# Substitutions in an antibody Fv against a cupin domain-containing protein

Target, a cupin domain-containing protein from Actinomycetes: MSIPPRTPATAAPAEGTPPVTRTVVLDQPLAVPAVTHRVEVRRISIAAGQPAGLHTHNCPVFGSIESGSVVYQIDGGPESVLTAGDTFYEPEGVRIARFDAQDDGVTFLAYFLLGAGQTVELEFPDT

Starting Fv, with heavy (HC) and light (LC) chains each numbered sequentially: VH: EVQLQQSGTVLARPGTSVKMSCKASGYTFTGFVMHWVKQRPGQGLEWIGSIFPGRGVTNYKQKFKGKAKLTAVTSASTAYMEVNSLTNEDSAVYYCTRALYDTTLNYWGQGTLVTVSA VL: DIQMTQTTSSLSASLGDRVTIGCRASQDIRRWLNWYQQKPDGAVRLLIYYASNLQSGVPSRFSGSGSGTHFSLTISNLEQEDIGTYFCHQSYDPPYTFGSGTKLEIK

In silico complex, binder last:
């Protein structure tokens, strides 16, 4: 069944709560417009205290934190801490200075937007 | 140290073309989008278009399609803009500028002055 | 196309003043709004990105605020070096348009 369940909900929503709510959590312009042919999604877990190192991606990457927390920094930009429910964007070719799991580790989904014939590649410019 | 060094002042005749350059250093040229911006004398800034040297992808403001041509030579870390069919309206300073990780233009060239006169 | 409006074309203020420059977008651009300074010699630099983030190397007396369609740049404790023209810029959807600029002069 590809349609939402036909079984009625057993409990009504709380008064004043709509049955469906939609909130924009990310609205991201892409620096380089491109034709996307496929999307590869990876669930990635990083143990507490593990640094990712300076890296770049060969394609745009979007992410969503499922659990834990991470220090995130695009090279030359401000640091931030991402926690469960937060989303992020790593532009194609841009240097990611930090993606370091904090004391509780981190698990997230990463969505790689790929062109024709392209595979996911990760580069470490300082190694 | 990111630097964008633009070619020198151009005096041109109406109906001719000019090709100006923007030499980039201090970063991986193919990894960042280069934008071009026009400023007529006493006027504001106007976005022309952009090029991603890594794949040669360009994007133009509609009024500049066919008027400006953006190219890049990756082996020389140099972006170029050619403006054709010059008129007095093309007399301006033209800036190249590099985007950080979106269209945040965080490094600017010094500008190339183009003067079109009969 | 997204139109960016700076209704104040010029502004005259004294050293030490707090000045605020406004910018309005013709549609919701979230926080994809940047501020640039053009010095009298033509040099352009980024001041503020994503509505409120201070670019590295820019003095903390510059600050930005706003979202959606209304944005402002504030310069506190105005200094002589702040002479120039200030442009807002939307990076939400091409063509990436600039406001017409606000020229700041010191009395």
């Amino acid at each position: 069944m590809s349609i939402p369940p036909r079984t009625p909900a057993t409990a009504a929503p709380a008064e004043g709560t709509p049955p469906v709510t939609r909130t924009v959590v990310l609205d991201q312009p892409l620096a380089v417009p491109a034709v996307t042919h496929r999307v590869e999604v990876r669930r990635i877990s990083i143990a507490a205290g593990q640094p990712a190192g300076l890296h770049t991606h060969n394609c745009p990457v979007f992410g969503s934190i499922e659990s834990g927390s991470v220090v995130y920094q695009i090279d030359g930009g401000p640091e931030s801490v991402l926690t469960a429910g937060d989303t992020f964007y790593e532009p194609e070719g841009v240097r990611i200075a930090r993606f370091d799991a904090q004391d509780d580790g981190v698990t997230f989904l990463a969505y790689f937007l790929l062109g024709a014939g392209q595979t996911v590649e990760l580069e470490f410019p300082d190694t | 140290e990111v630097q964008l060094q633009q070619s020198g002042t151009v005096l041109a005749r109406p109906g001719t073309s000019v090709k100006m350059s923007c030499k980039a250093s201090g970063y991986t040229f193919t990894g960042f989008v280069m934008h071009w911006v026009k400023q007529r004398p006493g006027q504001g800034l106007e976005w022309i278009g952009s090029i991603f040297p890594g794949r040669g992808v360009t994007n133009y403001k509609q009024k500049f399609k066919g008027k400006a041509k953006l190219t890049a030579v990756t082996s020389a870390s140099t972006a170029y803009m050619e403006v054709n069919s010059l008129t007095n309206e093309d007399s301006a300073v033209y800036y190249c500028t590099r985007a950080l990780y979106d269209t945040t233009l965080n490094y600017w060239g010094q500008g190339t002055l183009v003067t079109v006169s009969a | 196309d997204i139109q960016m409006t700076q209704t104040t074309s010029s502004l005259s203020a004294s050293l030490g003043d707090r000045v605020t420059i406004g910018c309005r977008a013709s549609q919701d651009i979230r926080r994809w709004l940047n501020w640039y300074q053009q010095k009298p010699d033509g040099a352009v630099r980024l001041l503020i990105y994503y509505a409120s983030n201070l670019q590295s190397g820019v003095p903390s007396r510059f600050s930005g605020s706003g979202s959606g369609t209304h944005f402002s740049l504030t310069i506190s404790n105005l200094e002589q070096e702040d002479i120039g023209t200030y442009f807002c810029h939307q990076s939400y959807d091409p063509p990436y348009t600039f406001g017409s600029g606000t020229k700041l002069e010191i009395k």

All structures and outcomes were computed rather than measured, with each effect judged by comparing predicted interfaces.

## HC F32Y+V33I+F52Q+L100I

This mutant strengthened the modelled interaction and became the parent sequence. HC Y32 hydrogen-bonded to the backbone of target D75 and rested against V94. The larger HC I33 reached target V32 as well as A31, HC I100 settled against target I74 and G76, and HC Q52 kept target V32 but left E92.

The pose also shifted: HC S50 and N59 gained hydrogen bonds to the target A31 backbone, the HC Y101 backbone gained one to target Q28, and LC R30 lost its packing against target D27. No single substitution could be credited.

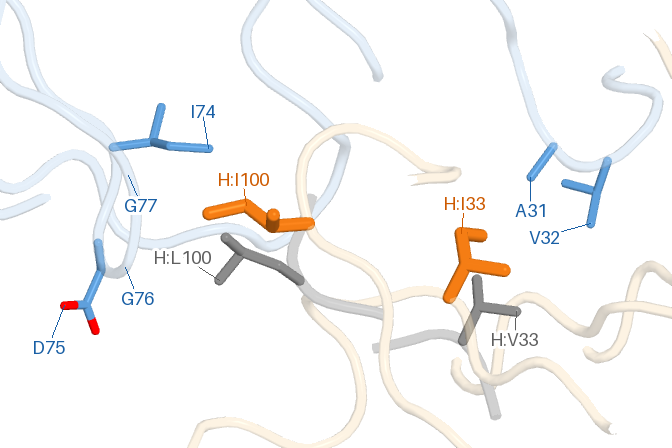
HC L100I and V33I near target A31, V32, I74 and G76, with old side chains gray, new ones orange and target residues blue. Only one of the repeated predictions is pictured each time, with dashes for its possible hydrogen bonds; the discussion ignores those that don't recur across predictions.

## HC I100T+T103N

With I100T+T103N, the modelled interaction became much weaker, and no reliable pose emerged. HC I100 had lain against target I74, and HC T103 against target A31. More polar CDR-H3 side chains probably suited these nonpolar partners poorly.

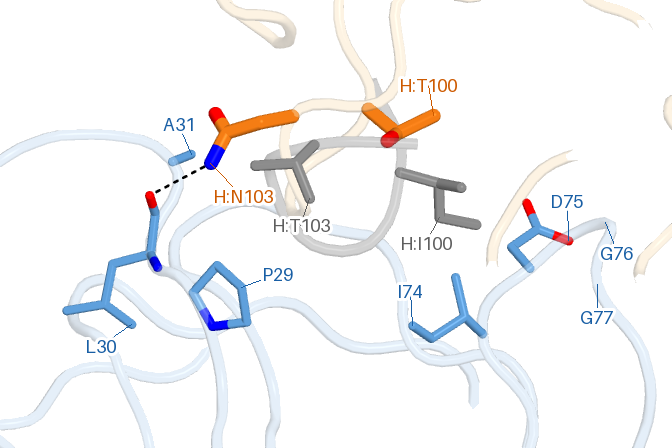
HC T103N and I100T near target P29, A31, I74 and G76.

## HC V57P+N59K + LC Y49L+S91I

These four substitutions sharply weakened the predicted interaction, leaving the pose uncertain. HC V57 had covered target V32 and P33, while HC N59 bonded to the target A31 backbone. Proline and a long lysine may have disturbed this CDR-H2 fit, although the LC changes, at positions grazing target P78 and P29, could have contributed.

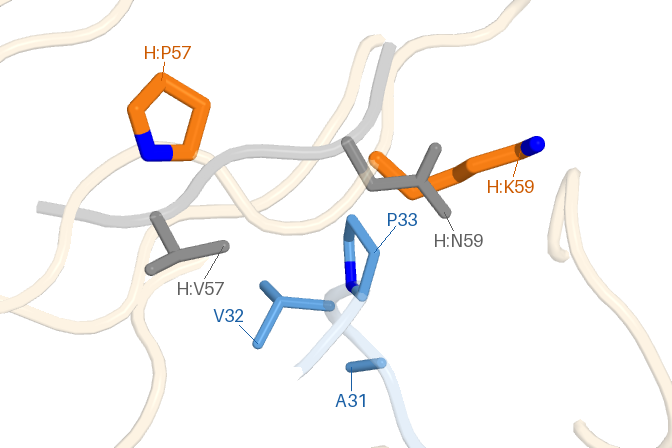
HC N59K and V57P laid onto the parent pose, beside target A31, V32 and P33.

## HC R55I+Y101Q

The modelled interaction was far weaker for R55I+Y101Q, which could not be placed confidently. Isoleucine removed the charge through which HC R55 had paired with target E92, and could not reproduce its hydrogen bond to target Q118. Glutamine lacked the ring that HC Y101 had offered target I74.

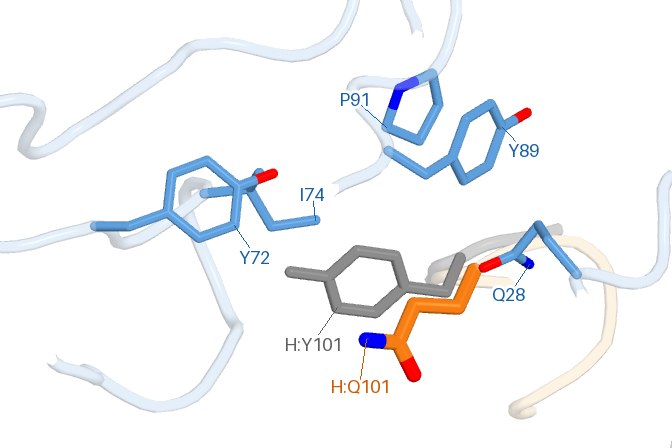
HC Y101Q superimposed on the parent pose, near target Q28, I74 and Y89.

## HC S50E+I51L+N59W + LC Y92L

A large loss of predicted strength followed this combination, with no dependable pose. HC S50 and N59 had both hydrogen-bonded to the target A31 backbone, where glutamate and tryptophan were plausibly too bulky. Leucine also lacked the hydroxyl of LC Y92, a hydrogen-bond partner of target D27.

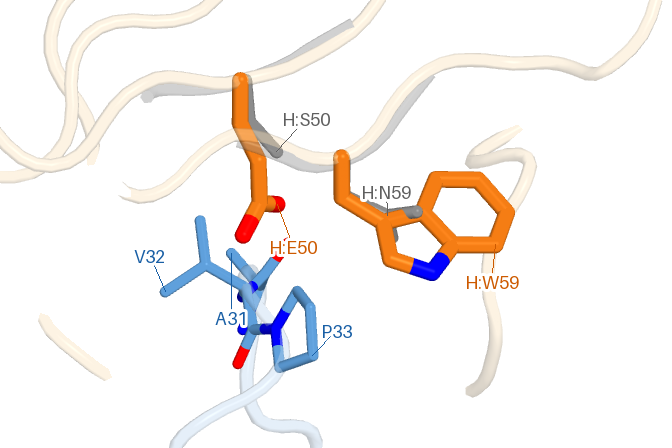
HC N59W and S50E overlaid on the parent pose, beside target A31, V32 and P33.

## HC V57L + LC R31N

This pair made the modelled interaction stronger, and both substitutions were carried forward. The longer HC L57 kept target V32 and reached A34 in place of P33. LC position 31 made no persistent contact before or after, so leucine seemed the likelier contributor, though it was not tested alone.

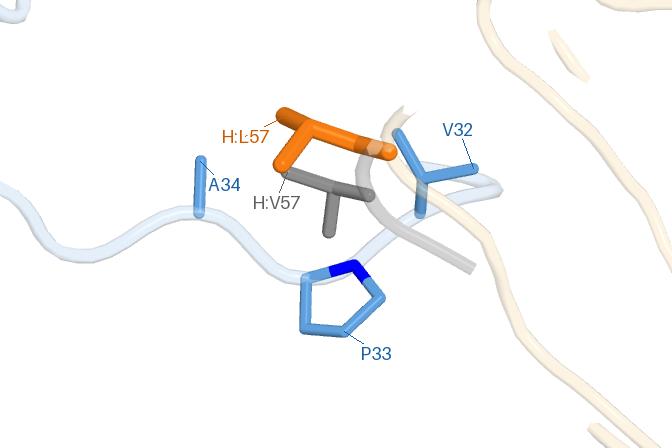
HC V57L beside target V32, P33 and A34.

## HC T28D+I33F+I100P + LC S91Q

The mutant's predicted interaction was much weaker and its pose unresolved. HC T28 had hydrogen-bonded to target R95, HC I33 had fitted against target A31 and V32, and HC I100 against target I74. A bulky ring or a backbone-constraining proline could have spoiled that packing.

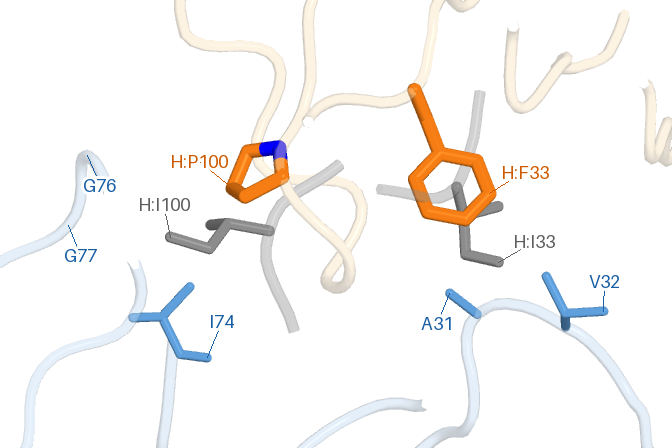
HC I33F and I100P near target A31, V32 and I74.

## HC I33F+R55Y

I33F+R55Y greatly weakened the modelled interaction and gave no trustworthy pose. Tyrosine could not replace the salt bridge from HC R55 to target E92, and phenylalanine may have crowded target A31 and V32. Both positions had figured in earlier large losses, so either could have been responsible.

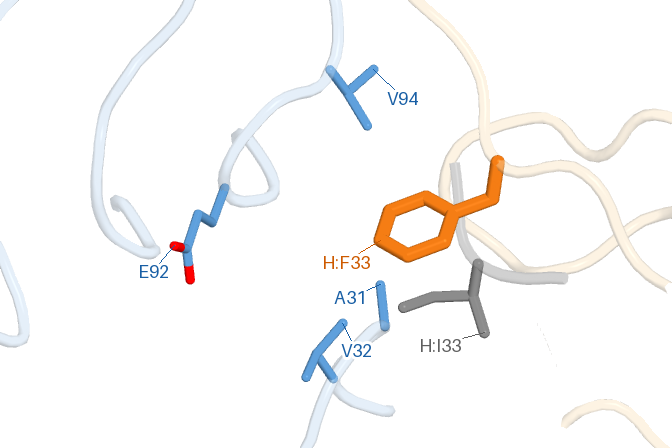
HC I33F with target A31, V32, E92 and V94.

## HC T30S+Q52N+L57A + LC S91A

Modelled strength was essentially unchanged by this set, so the parent sequence was kept. HC N52 only brushed target V32 and E92, while HC A57 held V32 but lost A34. HC position 30 and LC position 91 had been marginal contacts already. Smaller side chains appeared tolerable at all four sites, at least together.

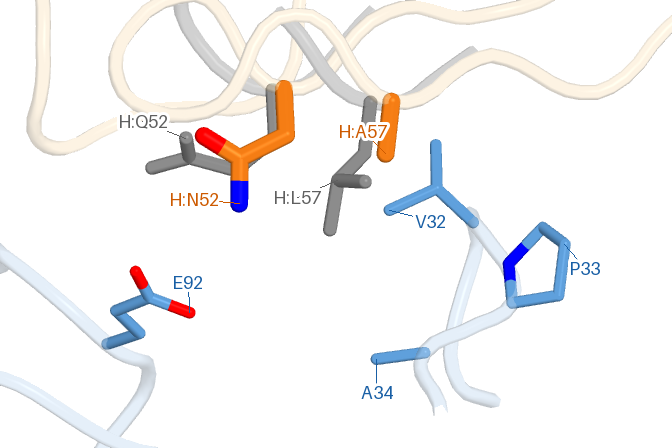
HC L57A and Q52N near target V32, A34 and E92.

## HC T103V+T104I

The modelled interaction grew stronger with T103V+T104I, which became the parent sequence. HC V103, with a methyl in place of threonine's hydroxyl, kept target A31 and added P29, plausibly a better match for that nonpolar patch. HC position 104 had no lasting target contact either way, although an indirect effect remained possible.

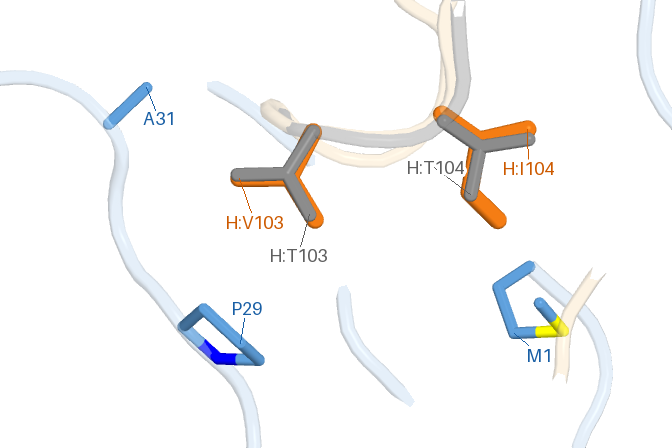
HC T103V and T104I with target P29 and A31.

## HC T30N+G31E+Y32F + LC S91E

Predicted strength fell steeply in this mutant, and its placement was unreliable. Returning HC Y32 to phenylalanine removed the hydroxyl available to the target D75 backbone. HC G31 had skirted the target P91–V94 loop, where glutamate might have been crowded or repelled by E92. LC E91 added another charge near target P29.

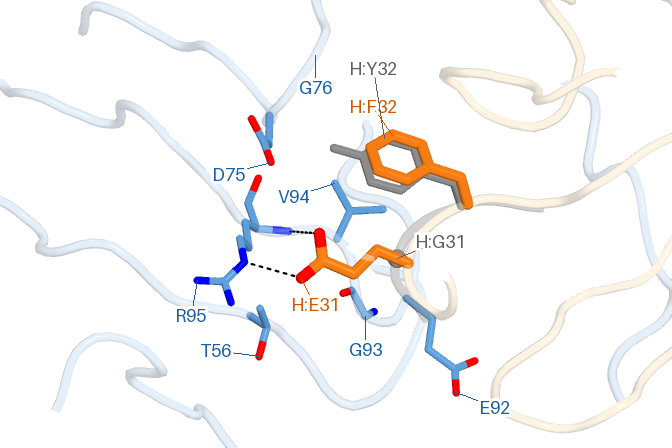
HC G31E and Y32F near target D75, E92, V94 and R95.

## HC S50M + LC Y49L

Together these substitutions left the modelled interaction far weaker. HC M50 touched target A31 but lost serine's hydrogen bond to its backbone. Packing also disappeared between HC I33, N59 and D102 and target A31, P33 and L30, respectively, suggesting that methionine displaced this loop. LC L49 gave up only a glancing contact with target P78.

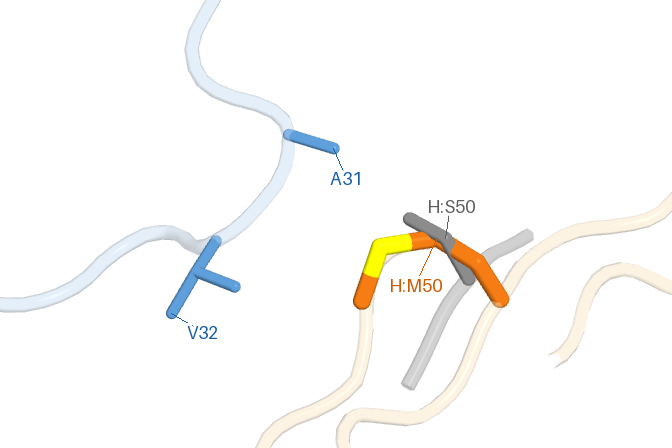
HC S50M beside target A31 and V32.

## HC L57V + LC W32F

The predicted interaction weakened with this pair. Lacking the indole NH, LC F32 lost the hydrogen bond to the target D27 backbone, though it lay against D27 and P29. LC Y92 also let go of target D27, and HC V103 of target A31. The HC reversion traded target A34 for P33 and may have shared in the loss.

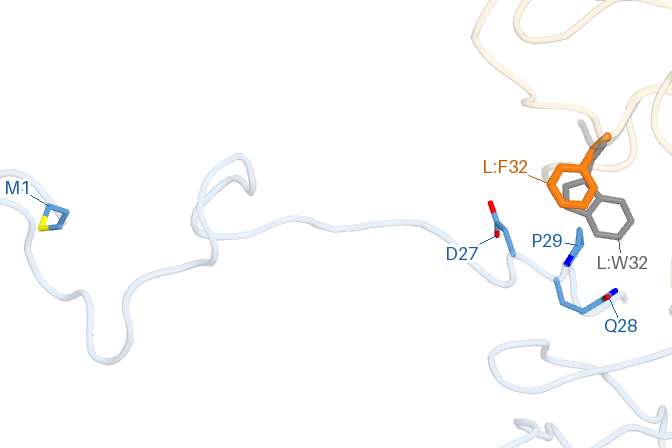
LC W32F beside target D27, Q28 and P29.

## HC Q52N+D102G

Q52N+D102G gave a weaker modelled interaction. HC D102 had nestled among target L30, A31 and Y89, hydrogen-bonding to Y89 and the A31 backbone, whereas glycine merely grazed A31. HC Y101 lost its backbone bond to target Q28, although HC N59 gained contact with target V32. Since Q52N had been tolerated in another combination, D102G was the likelier cause.

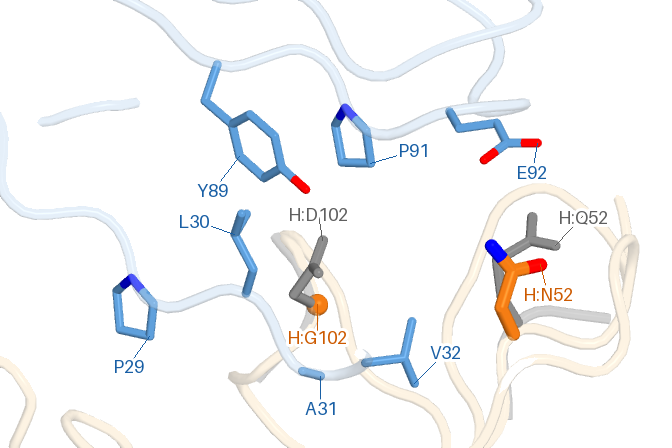
HC D102G and Q52N near target L30, A31, V32 and Y89.

## HC T28S+D102G

Modelled strength also declined with T28S+D102G. HC S28 preserved both the hydrogen bond and the packing with target R95, while HC G102 again shed the aspartate's contacts. A new contact between LC Y96 and target A31 did not compensate, supporting the inference that the aspartate mattered.

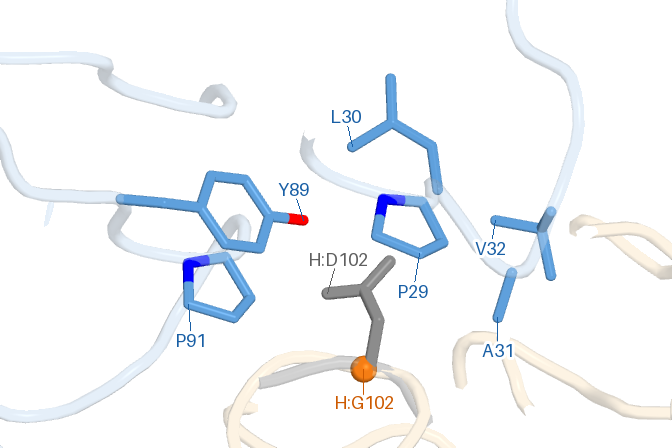
HC D102G among target L30, A31, Y89 and P91.

## HC H35Q+Y101R

This mutant weakened the predicted interaction. HC R101 kept the backbone bond to target Q28 and added another hydrogen bond there, but lost tyrosine's packing against target I74 and Y89, which may have been worth more. HC position 35 stayed marginal to target A31, while HC S50 lost its bond to that residue's backbone.

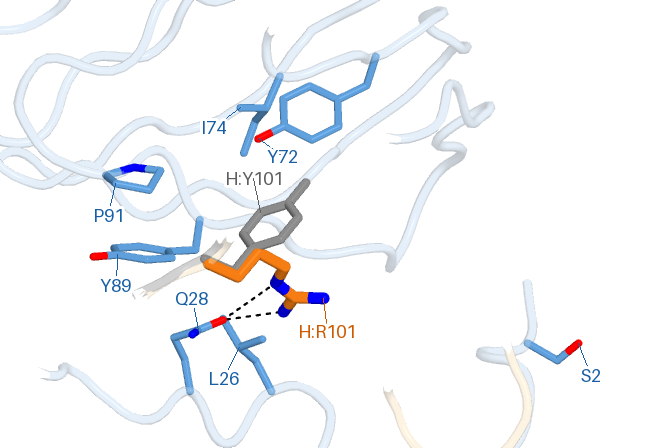
HC Y101R near target Q28, I74 and Y89.

## HC G31D + LC Y92F

The modelled interaction became much weaker with these two substitutions. HC D31 gained a salt bridge to target R95 and contact with G93, but LC F92 lost the hydrogen bond and close packing with target D27. The missing hydroxyl, the loss of glycine's backbone freedom, or both may have outweighed the new charge pair.

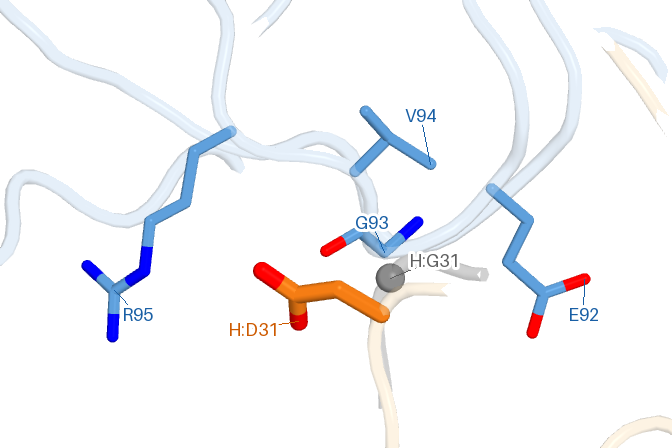
HC G31D beside target E92, G93, V94 and R95.

## Final design and what the predictions favored

The best design carried HC F32Y+V33I+F52Q+V57L+L100I+T103V+T104I and LC R31N. Its modelled interaction was far stronger than the starting Fv's, and its interface was predicted with moderate confidence.

Final sequence: VH: EVQLQQSGTVLARPGTSVKMSCKASGYTFTGYIMHWVKQRPGQGLEWIGSIQPGRGLTNYKQKFKGKAKLTAVTSASTAYMEVNSLTNEDSAVYYCTRAIYDVILNYWGQGTLVTVSA VL: DIQMTQTTSSLSASLGDRVTIGCRASQDIRNWLNWYQQKPDGAVRLLIYYASNLQSGVPSRFSGSGSGTHFSLTISNLEQEDIGTYFCHQSYDPPYTFGSGTKLEIK

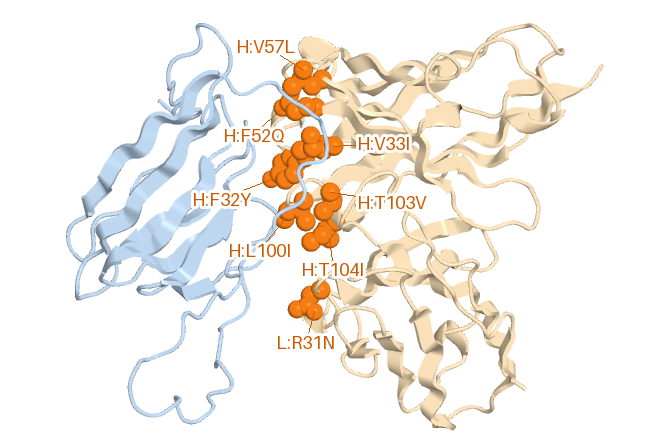
The final complex, with the target pale blue, the binder pale orange and side chains that differ from the start as orange spheres.

The predictions favored a binder that gripped the target D27–A34 loop through both its side chains and its backbone. Aliphatic HC I33 and V103 covered target P29, A31 and V32, while compact polar HC S50, N59 and D102 hydrogen-bonded to the target A31 backbone. Target D27 was held by LC W32 and Y92, aromatics able to donate hydrogen bonds, and by positively charged LC R30.

Beyond that loop, the models favored hydrophobic HC I100 and aromatic Y101 against target I74, tyrosine at HC 32 for the target D75 backbone, a hydroxyl at HC 28 for target R95, and a positive charge at HC 55 for target E92. HC 52 and 57 appeared more forgiving.

Because every mutant combined substitutions, these preferences remained inferences. The predictions argued against bulky replacements at HC 33, 50 and 59 or LC 91, acidic residues at HC 31, glycine at HC 102, and stripping the ring from HC Y101 or the hydrogen-bond donors from LC W32 and Y92.